Designing a minibinder against CheW

The target is CheW from Sporolactobacillaceae, an adaptor protein of bacterial chemotaxis. The site lies mostly on β-strands, where exposed hydrophobic side chains are bordered by charged ones.

Target sequence: MNNSEVKVIVFHLNNETYGVPIKQVISIERMQHITRVPHISDVVKGVMNLRGAIIPVIDMQKRFKMGEGKEIGETRIIIVESDDITVGLMVDKANVVAEIQSEAIGETPEIVGGLEAEYIIGIAKWQNDDLLILLNLQRVLTNEELEIVKQIEV

Starting binder, 64 residues: MSEKEKRKKREIEEILDKFFDDQDALLEENRQRKKAGGDDKIWKKKREEAWEYYFNLAEEVEAQ

A model of the two together, with the target as the first chain:
């Protein structure tokens, strides 16, 4: 009876709305100090100390080529874990849990020439007027970026 | 920013402060449960309930 629902954490980058499956999320944190790590990647902002663990932080605006993320009062770091990798995603706002019916998820259309179709699970109409882009975080980082993140060990 | 908007911002900050406190408490409870041989099923459910409760509450204030 519930096989057709996906629960997501809703987050924002600029005025665009995104979702990440709730099962991938460990916690949602305030912006805090991030120690820069030189020469690691343009999109890796640095590392943070979260309850004793060293967590790499990804600037999601930079990852999606929207600019640079801003460290303001609504900025959040979404801690996600998949396949023994834990990273923080720095986003503009993360403030909603949504239940998305499978029937409301449209197929990812003809995104031609890009790699974006691989990391988009689908696109859903949310709250009548907004489109919500569902992401698979395993596919948002390139294999090179995943290797870099794995090498950030404490 | 109007006085109404300032009050809403303060109220939302108070809601989220409580969320962060509860999130920390849930994580600690799970650590203790795991040390005692338990699994994380209770924590996973309570984590989702906390996100839903606090985020919906904050959004209701924002929409006023």
């Amino acid at each position: 009876m519930n096989n057709s629902e996906v629960k997501v954490i809703v987050f924002h980058l600029n005025n665009e709305t995104y979702g990440v499956p709730i099962k991938q999320v460990i916690s949602i944190e305030r912006m805090q100090h991030i120690t820069r790590v030189p020469h690691i990647s343009d999109v890796v902002k640095g590392v943070m100390n979260l309850r004793g663990a060293i967590i790499p932080v990804i600037d999601m605006q930079k990852r999606f080529k929207m600019g640079e993320g801003k460290e303001i009062g609504e900025t959040r770091i979404i801690i996600v874990e998949s396949d023994d990798i834990t990273v923080g995603l720095m986003v503009d706002k993360a403030n909603v849990v949504a239940e998305i019916q499978s029937e409301a998820i449209g197929e990812t259309p003809e995104i031609v020439g890009g790699l974006e179709a691989e990391y988009i699970i689908g696109i859903a109409k949310w709250q009548n007027d907004d489109l919500l882009i569902l992401l698979n975080l395993q596919r948002v980082l390139t294999n090179e970026e995943l290797e870099i993140v794995k090498q950030i060990e404490v | 920013m109007s006085e109404k908007e300032k009050r809403k911002k303060r109220e939302i900050e108070e809601i989220l402060d409580k969320f962060f406190d509860d999130q920390d408490a849930l994580l600690e409870e799970n650590r203790q449960r795991k040390k005692a041989g338990g699994d994380d099923k209770i924590w996973k459910k309570k984590r989702e309930e906390a996100w839903e409760y606090y985020f919906n509450l904050a959004e209701e204030v924002e929409a006023q």

Two binder helices meet this site. The first lies along target residues Ser27 to Arg30, and the second covers target Ile9, Ile22, Val25, Ile28 and Val96. All structures and binding outcomes here are computed, not measured. Each candidate mutates the parent, meaning the best binder so far.

1. Leu16Tyr alters a first-helix residue that only grazes target Arg76. As a result, predicted affinity increases, and this becomes the parent. The tyrosine brushes target Arg76, Ala94 and Asn95, while binder Trp51 loses touch with target Ile26. A side chain with a polar tip may suit this edge better than leucine.

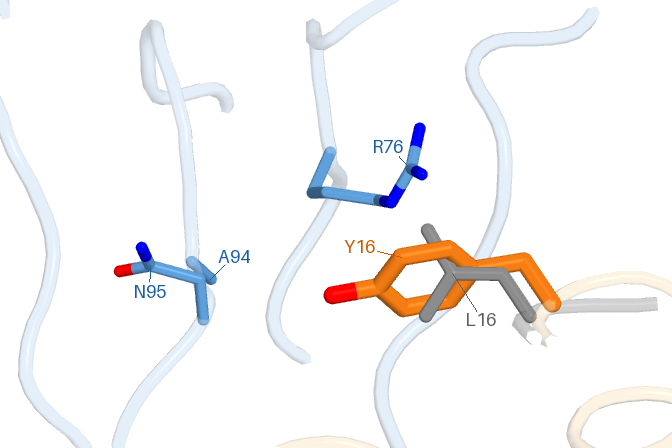
Leu16Tyr near target Arg76, Ala94 and Asn95, with the old side chain gray, the new one orange and target residues blue. These views use one predicted model apiece and draw its polar contacts as dashes; the discussion ignores those that don't recur across predictions.

2. Phe55Ile replaces a second-helix ring that rests on target Ile28, Asn95, Val96 and Val97. The variant's modelled grip loosens sharply, and the parent stays. No reliable bound arrangement emerges. Isoleucine is hydrophobic too, but probably lacks the reach and flat face to cover this patch.

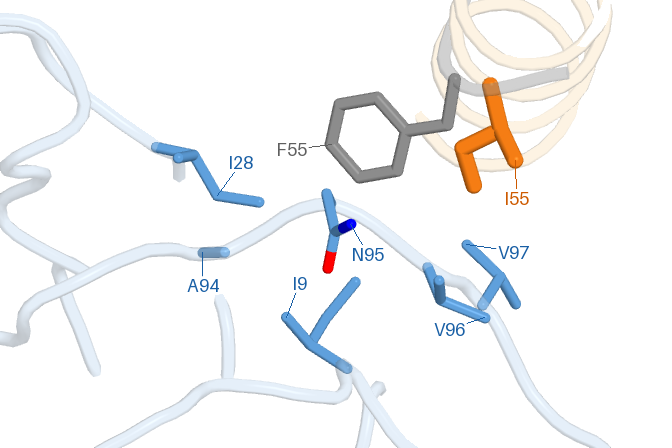
Phe55Ile overlaid on the parent's pose, with target Ile28, Asn95, Val96 and Val97.

3. Consider Arg47Tyr/Glu52Asp. On the second helix, Arg47 hydrogen-bonds to the backbone of target Val25, while Glu52 pairs with target Lys7 and lies against Val97. Predicted affinity is greatly lowered, and the pair is dropped. The binder cannot be placed with confidence. Tyrosine may miss the backbone, or the shorter acid may miss the lysine, but the two effects cannot be separated.

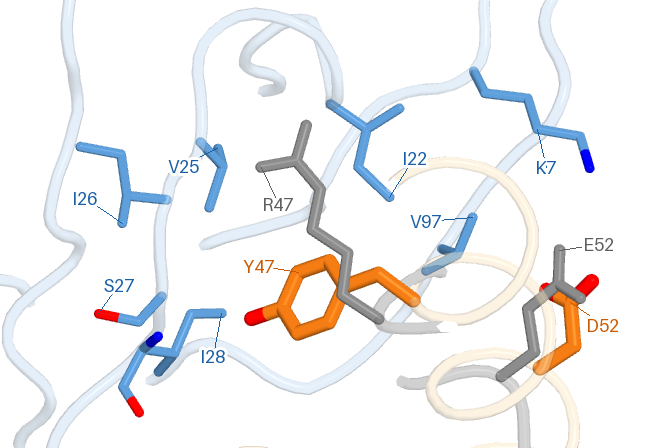
Arg47Tyr/Glu52Asp with target Lys7, Val25 and Val97.

4. Phe20Asp/Gln23His changes the first helix. Phe20 lies across target Glu29, Arg30 and Arg76, and Gln23 touches target Ser27 and hydrogen-bonds to the Ile28 backbone. Against the parent, this candidate likely loses heavily on binding and is set aside. It has no dependable docked position. Aspartate gives up a broad packing surface and histidine may not reproduce the hydrogen bond, so either could be responsible.

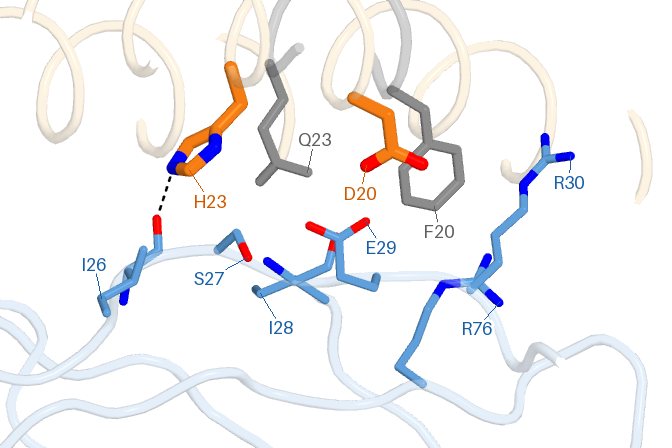
Phe20Asp/Gln23His with target Ser27, Ile28, Glu29, Arg30 and Arg76.

5. Tyr16Leu/Trp43Phe removes the tyrosine brushing target Arg76, Ala94 and Asn95, and shrinks a second-helix ring resting on target Ile26. This pushes predicted binding downward, so the parent is kept. Leu16 grazes target Arg76 and Asn95, and Phe43 scarcely reaches Ile26, which binder Arg47 now engages. Candidate 1 already favors tyrosine over leucine, so any added cost from the smaller ring is uncertain.

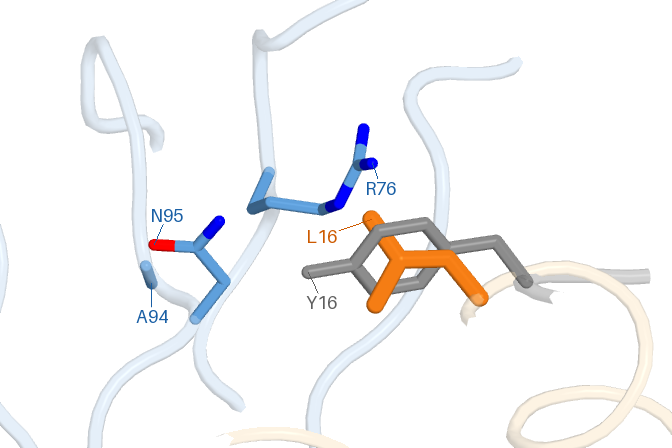
The Tyr16Leu mutation with target Arg76, Ala94 and Asn95.

6. Phe55Val puts a small branched side chain in place of the ring on target Ile28 and Asn95 to Val97. The variant's affinity probably sinks far below the parent's, and it is discarded. No convincing complex forms. Like isoleucine, valine presumably leaves the patch poorly covered, and it is also less favorable in a helix.

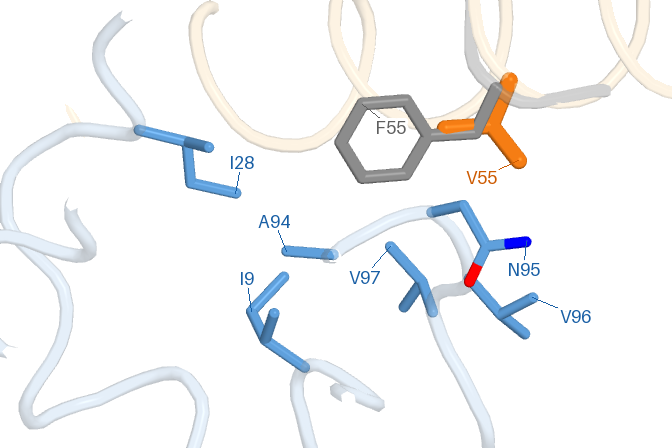
Phe55Val overlaid on the parent's pose, with target Ile28, Asn95, Val96 and Val97.

7. Glu62Lys reverses a charge near the end of the second helix, where the glutamate has no steady target contact. Computed affinity increases, making this the new parent. Lys62 just reaches target Glu74, and binder Glu59 now leans on target Asn95. A positive charge near that acid plausibly helps, although the contact is faint.

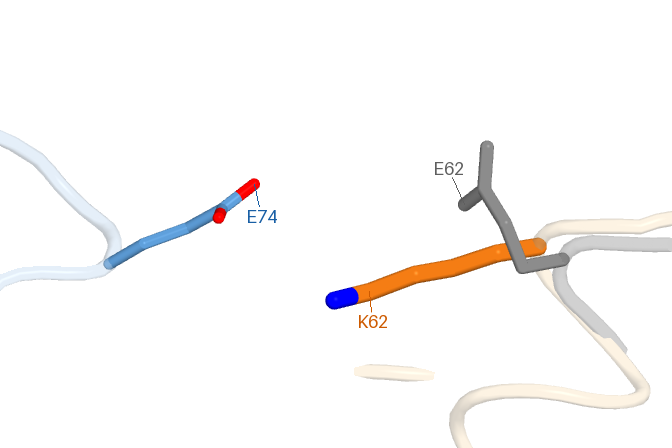
Glu62Lys with target Glu74.

8. Phe19Met/Lys62Glu changes a first-helix ring that grazes target Ile28 and the lysine that grazes target Glu74. The modelled grip neither tightens nor loosens appreciably, and the parent stands. Neither new residue holds a contact. Binder Trp51 and Phe55 gain packing on target Ser27 and Ala94, respectively, while Glu52 loses target Lys7 and Glu59 loses its hydrogen bond to target Asn95. These shifts may offset one another, and the tie suggests that the benefit of Lys62 depends on context.

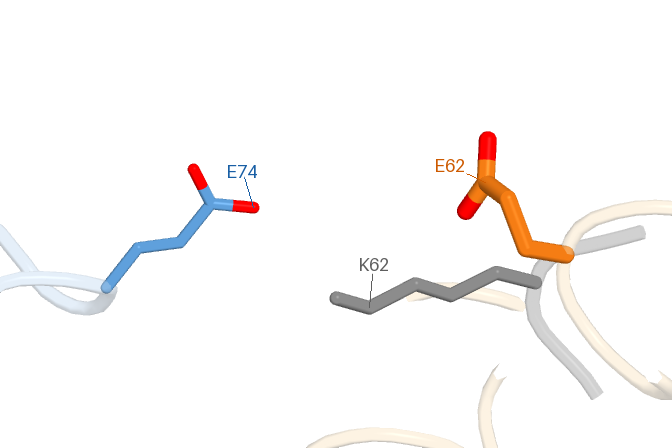
The Lys62Glu mutation with target Glu74.

9. Glu59Ala trims a second-helix side chain that touches and hydrogen-bonds to target Asn95. Relative to the parent, predicted affinity is neither raised nor lowered to speak of, and the mutation is not kept. Alanine makes no lasting contact, and binder Lys62 now sits near the like charge of target Lys93. The hydrogen bond appears dispensable, perhaps because water can replace it.

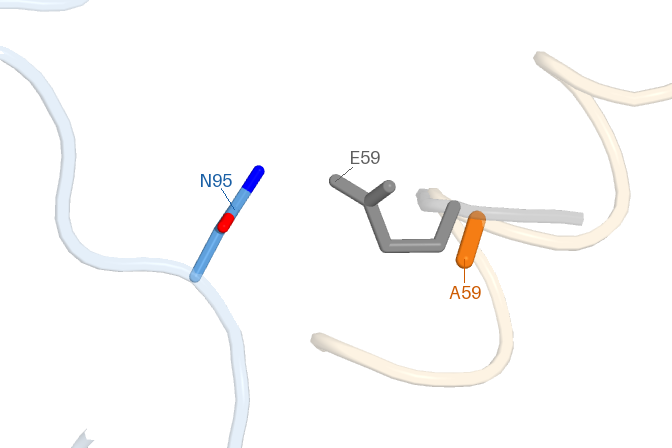
Glu59Ala with target Asn95.

10. Glu48Asp shortens a second-helix acid that forms a salt bridge with target Lys7 and lies against both it and Ile22. This candidate likely loses to the parent on binding and is not adopted. Aspartate keeps only the Ile22 contact, and binder Glu59 no longer packs against target Asn95. The shorter side chain apparently cannot reach the lysine.

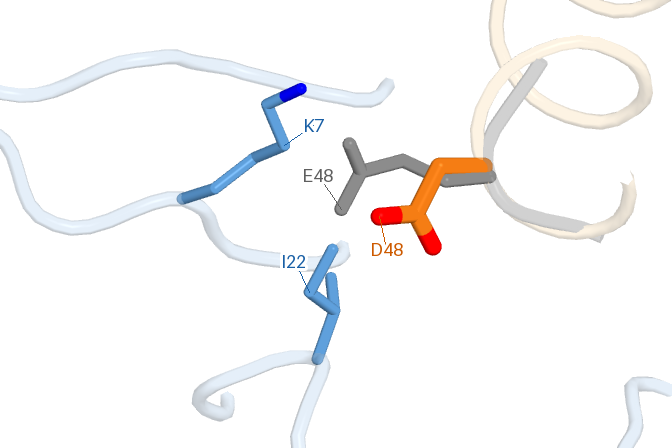
Glu48Asp with target Lys7 and Ile22.

11. Phe55Ala cuts the ring covering target Ile28 and Asn95 to Val97 back to a methyl group. Predicted binding is pushed steeply downward, and the parent remains. No trustworthy pose is found. Because alanine favors helices, lost packing explains the results at this position better than helix strain does.

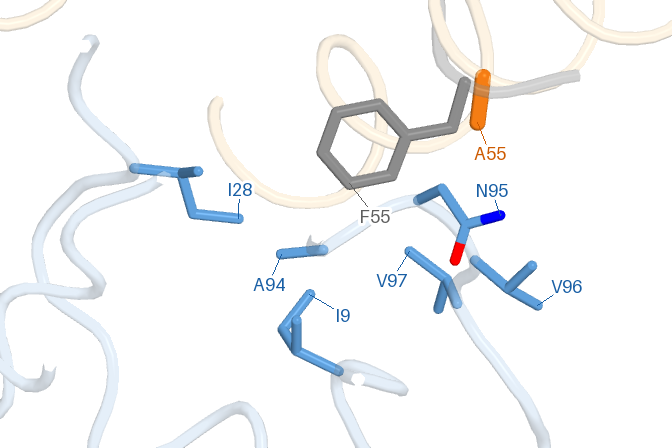
Phe55Ala overlaid on the parent's pose, with target Ile28, Asn95, Val96 and Val97.

12. Phe19Leu/Asp24Glu alters the ring grazing target Ile28 and a first-helix acid that pairs with target Arg51, close to Glu29. Affinity probably sinks below the parent's, so neither mutation is kept. Leu19 has no steady contact, whereas Glu24 retains the salt bridge and adds packing on Arg51. Other contacts appear too, but binder Glu52 loses target Lys7. That bridge is also lost in the tie of candidate 8, so the contacts do not clearly explain the decline.

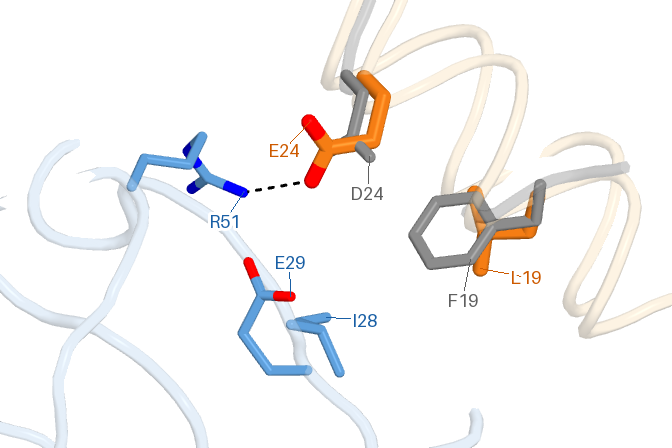
Phe19Leu/Asp24Glu with target Ile28, Glu29 and Arg51.

13. Tyr16Asp puts an acid where the ring brushes target Arg76, Ala94 and Asn95. Predicted affinity roughly holds, and the parent keeps its tyrosine. Aspartate forms a salt bridge with Arg76, which seems to compensate for the ring's light contacts. Both residues offer a polar group that leucine lacks.

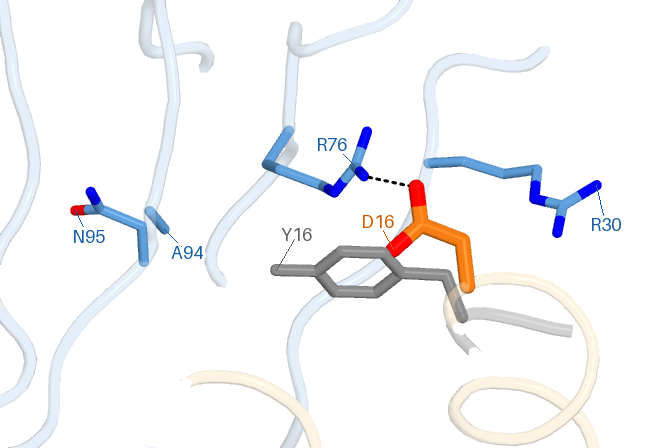
Tyr16Asp with target Arg30, Arg76, Ala94 and Asn95.

14. Glu48Asp/Trp51Phe shortens the acid on target Lys7 and Ile22, along with the second-helix ring seated among target Ile9, Ile22, Val25 and Ile28. The modelled grip tightens, and this becomes the parent. Asp48 again loses Lys7, while Phe51 keeps the tryptophan's hydrophobic partners. Since Glu48Asp alone is unfavorable in the same parent, the gain points to Trp51Phe, at least in this pairing. The smaller, wholly nonpolar ring may fit better, though the contacts show no difference.

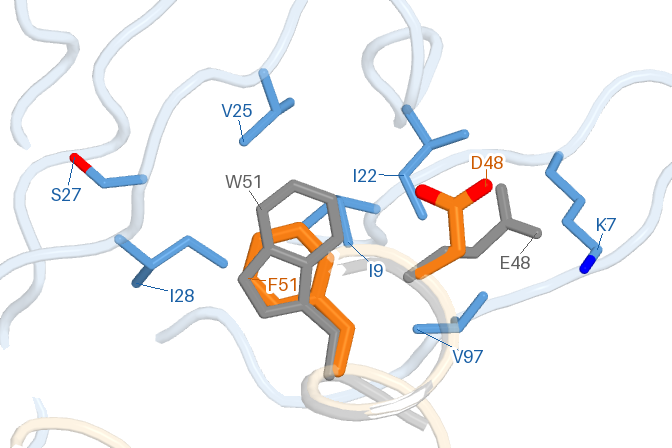
Glu48Asp/Trp51Phe with target Lys7, Ile9, Ile22, Val25 and Ile28.

15. Consider Glu59Gln, which neutralizes the side chain that hydrogen-bonds to target Asn95. Predicted affinity is lowered drastically, and the parent is retained. The binder finds no well-defined position. The contacts do not explain this, since alanine, tolerated in the previous parent, removes both the charge and the hydrogen bond.

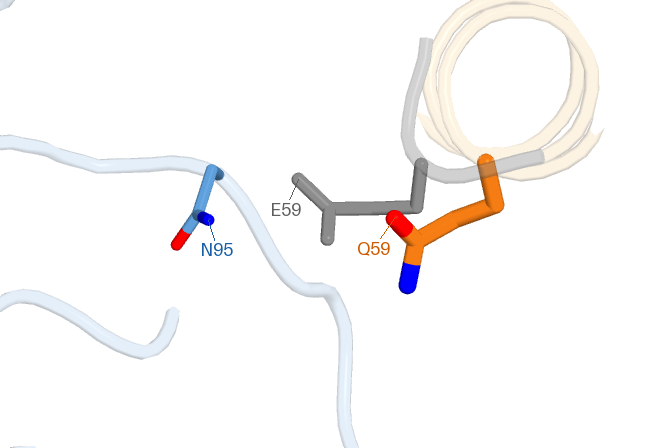
Glu59Gln overlaid on the parent's pose, with target Asn95.

16. Arg47Lys exchanges the basic residue that hydrogen-bonds to the backbone of target Ile22 and Val25. It likely ties with the parent on binding and is not carried forward. Lysine preserves those bonds and lies against target Val25 and Ile26, while binder Phe51 adds contact with target Ser27. A long, positively charged hydrogen-bond donor seems sufficient here.

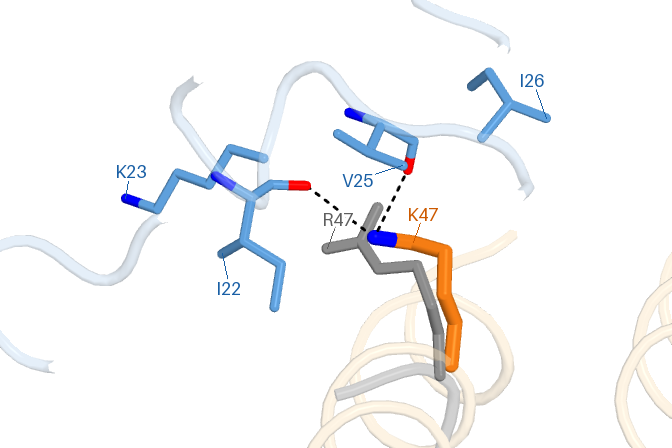
Arg47Lys with target Ile22, Lys23, Val25 and Ile26.

The best design is candidate 14, carrying Leu16Tyr/Glu48Asp/Trp51Phe/Glu62Lys. Its interface is modelled with confidence, and it is predicted to bind far better than the starting binder.

Final sequence: MSEKEKRKKREIEEIYDKFFDDQDALLEENRQRKKAGGDDKIWKKKRDEAFEYYFNLAEEVKAQ

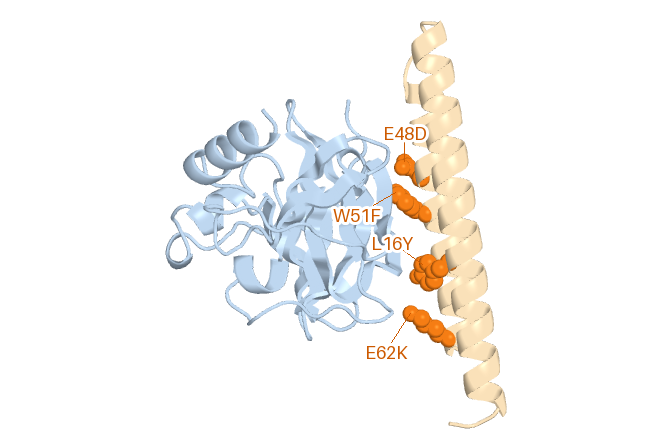
The final complex, with the target pale blue, the binder pale orange and side chains that differ from the start as orange spheres.

The predictions favor a binder built around aromatic rings. Phe55 over target Ile28, Asn95 and Val96 is the clearest requirement, and smaller aliphatic residues there should be avoided. At binder position 51, phenylalanine appears preferable to tryptophan among target Ile9, Ile22, Val25 and Ile28. Phe20 and Trp43 are worth keeping, though each is tested only alongside another mutation.

Around these rings, the favored design reaches the target backbone with Gln23 and with arginine or lysine at 47. Its Asp17, Asp24 and Glu52 pair with target Arg30, Arg51 and Lys7, respectively. At the edges, the predictions prefer tyrosine or aspartate to leucine at binder position 16 and, less firmly, lysine at 62. They argue against Gln59, against shortening Glu48 on its own, and against the pairs Arg47Tyr/Glu52Asp, Phe20Asp/Gln23His and Phe19Leu/Asp24Glu.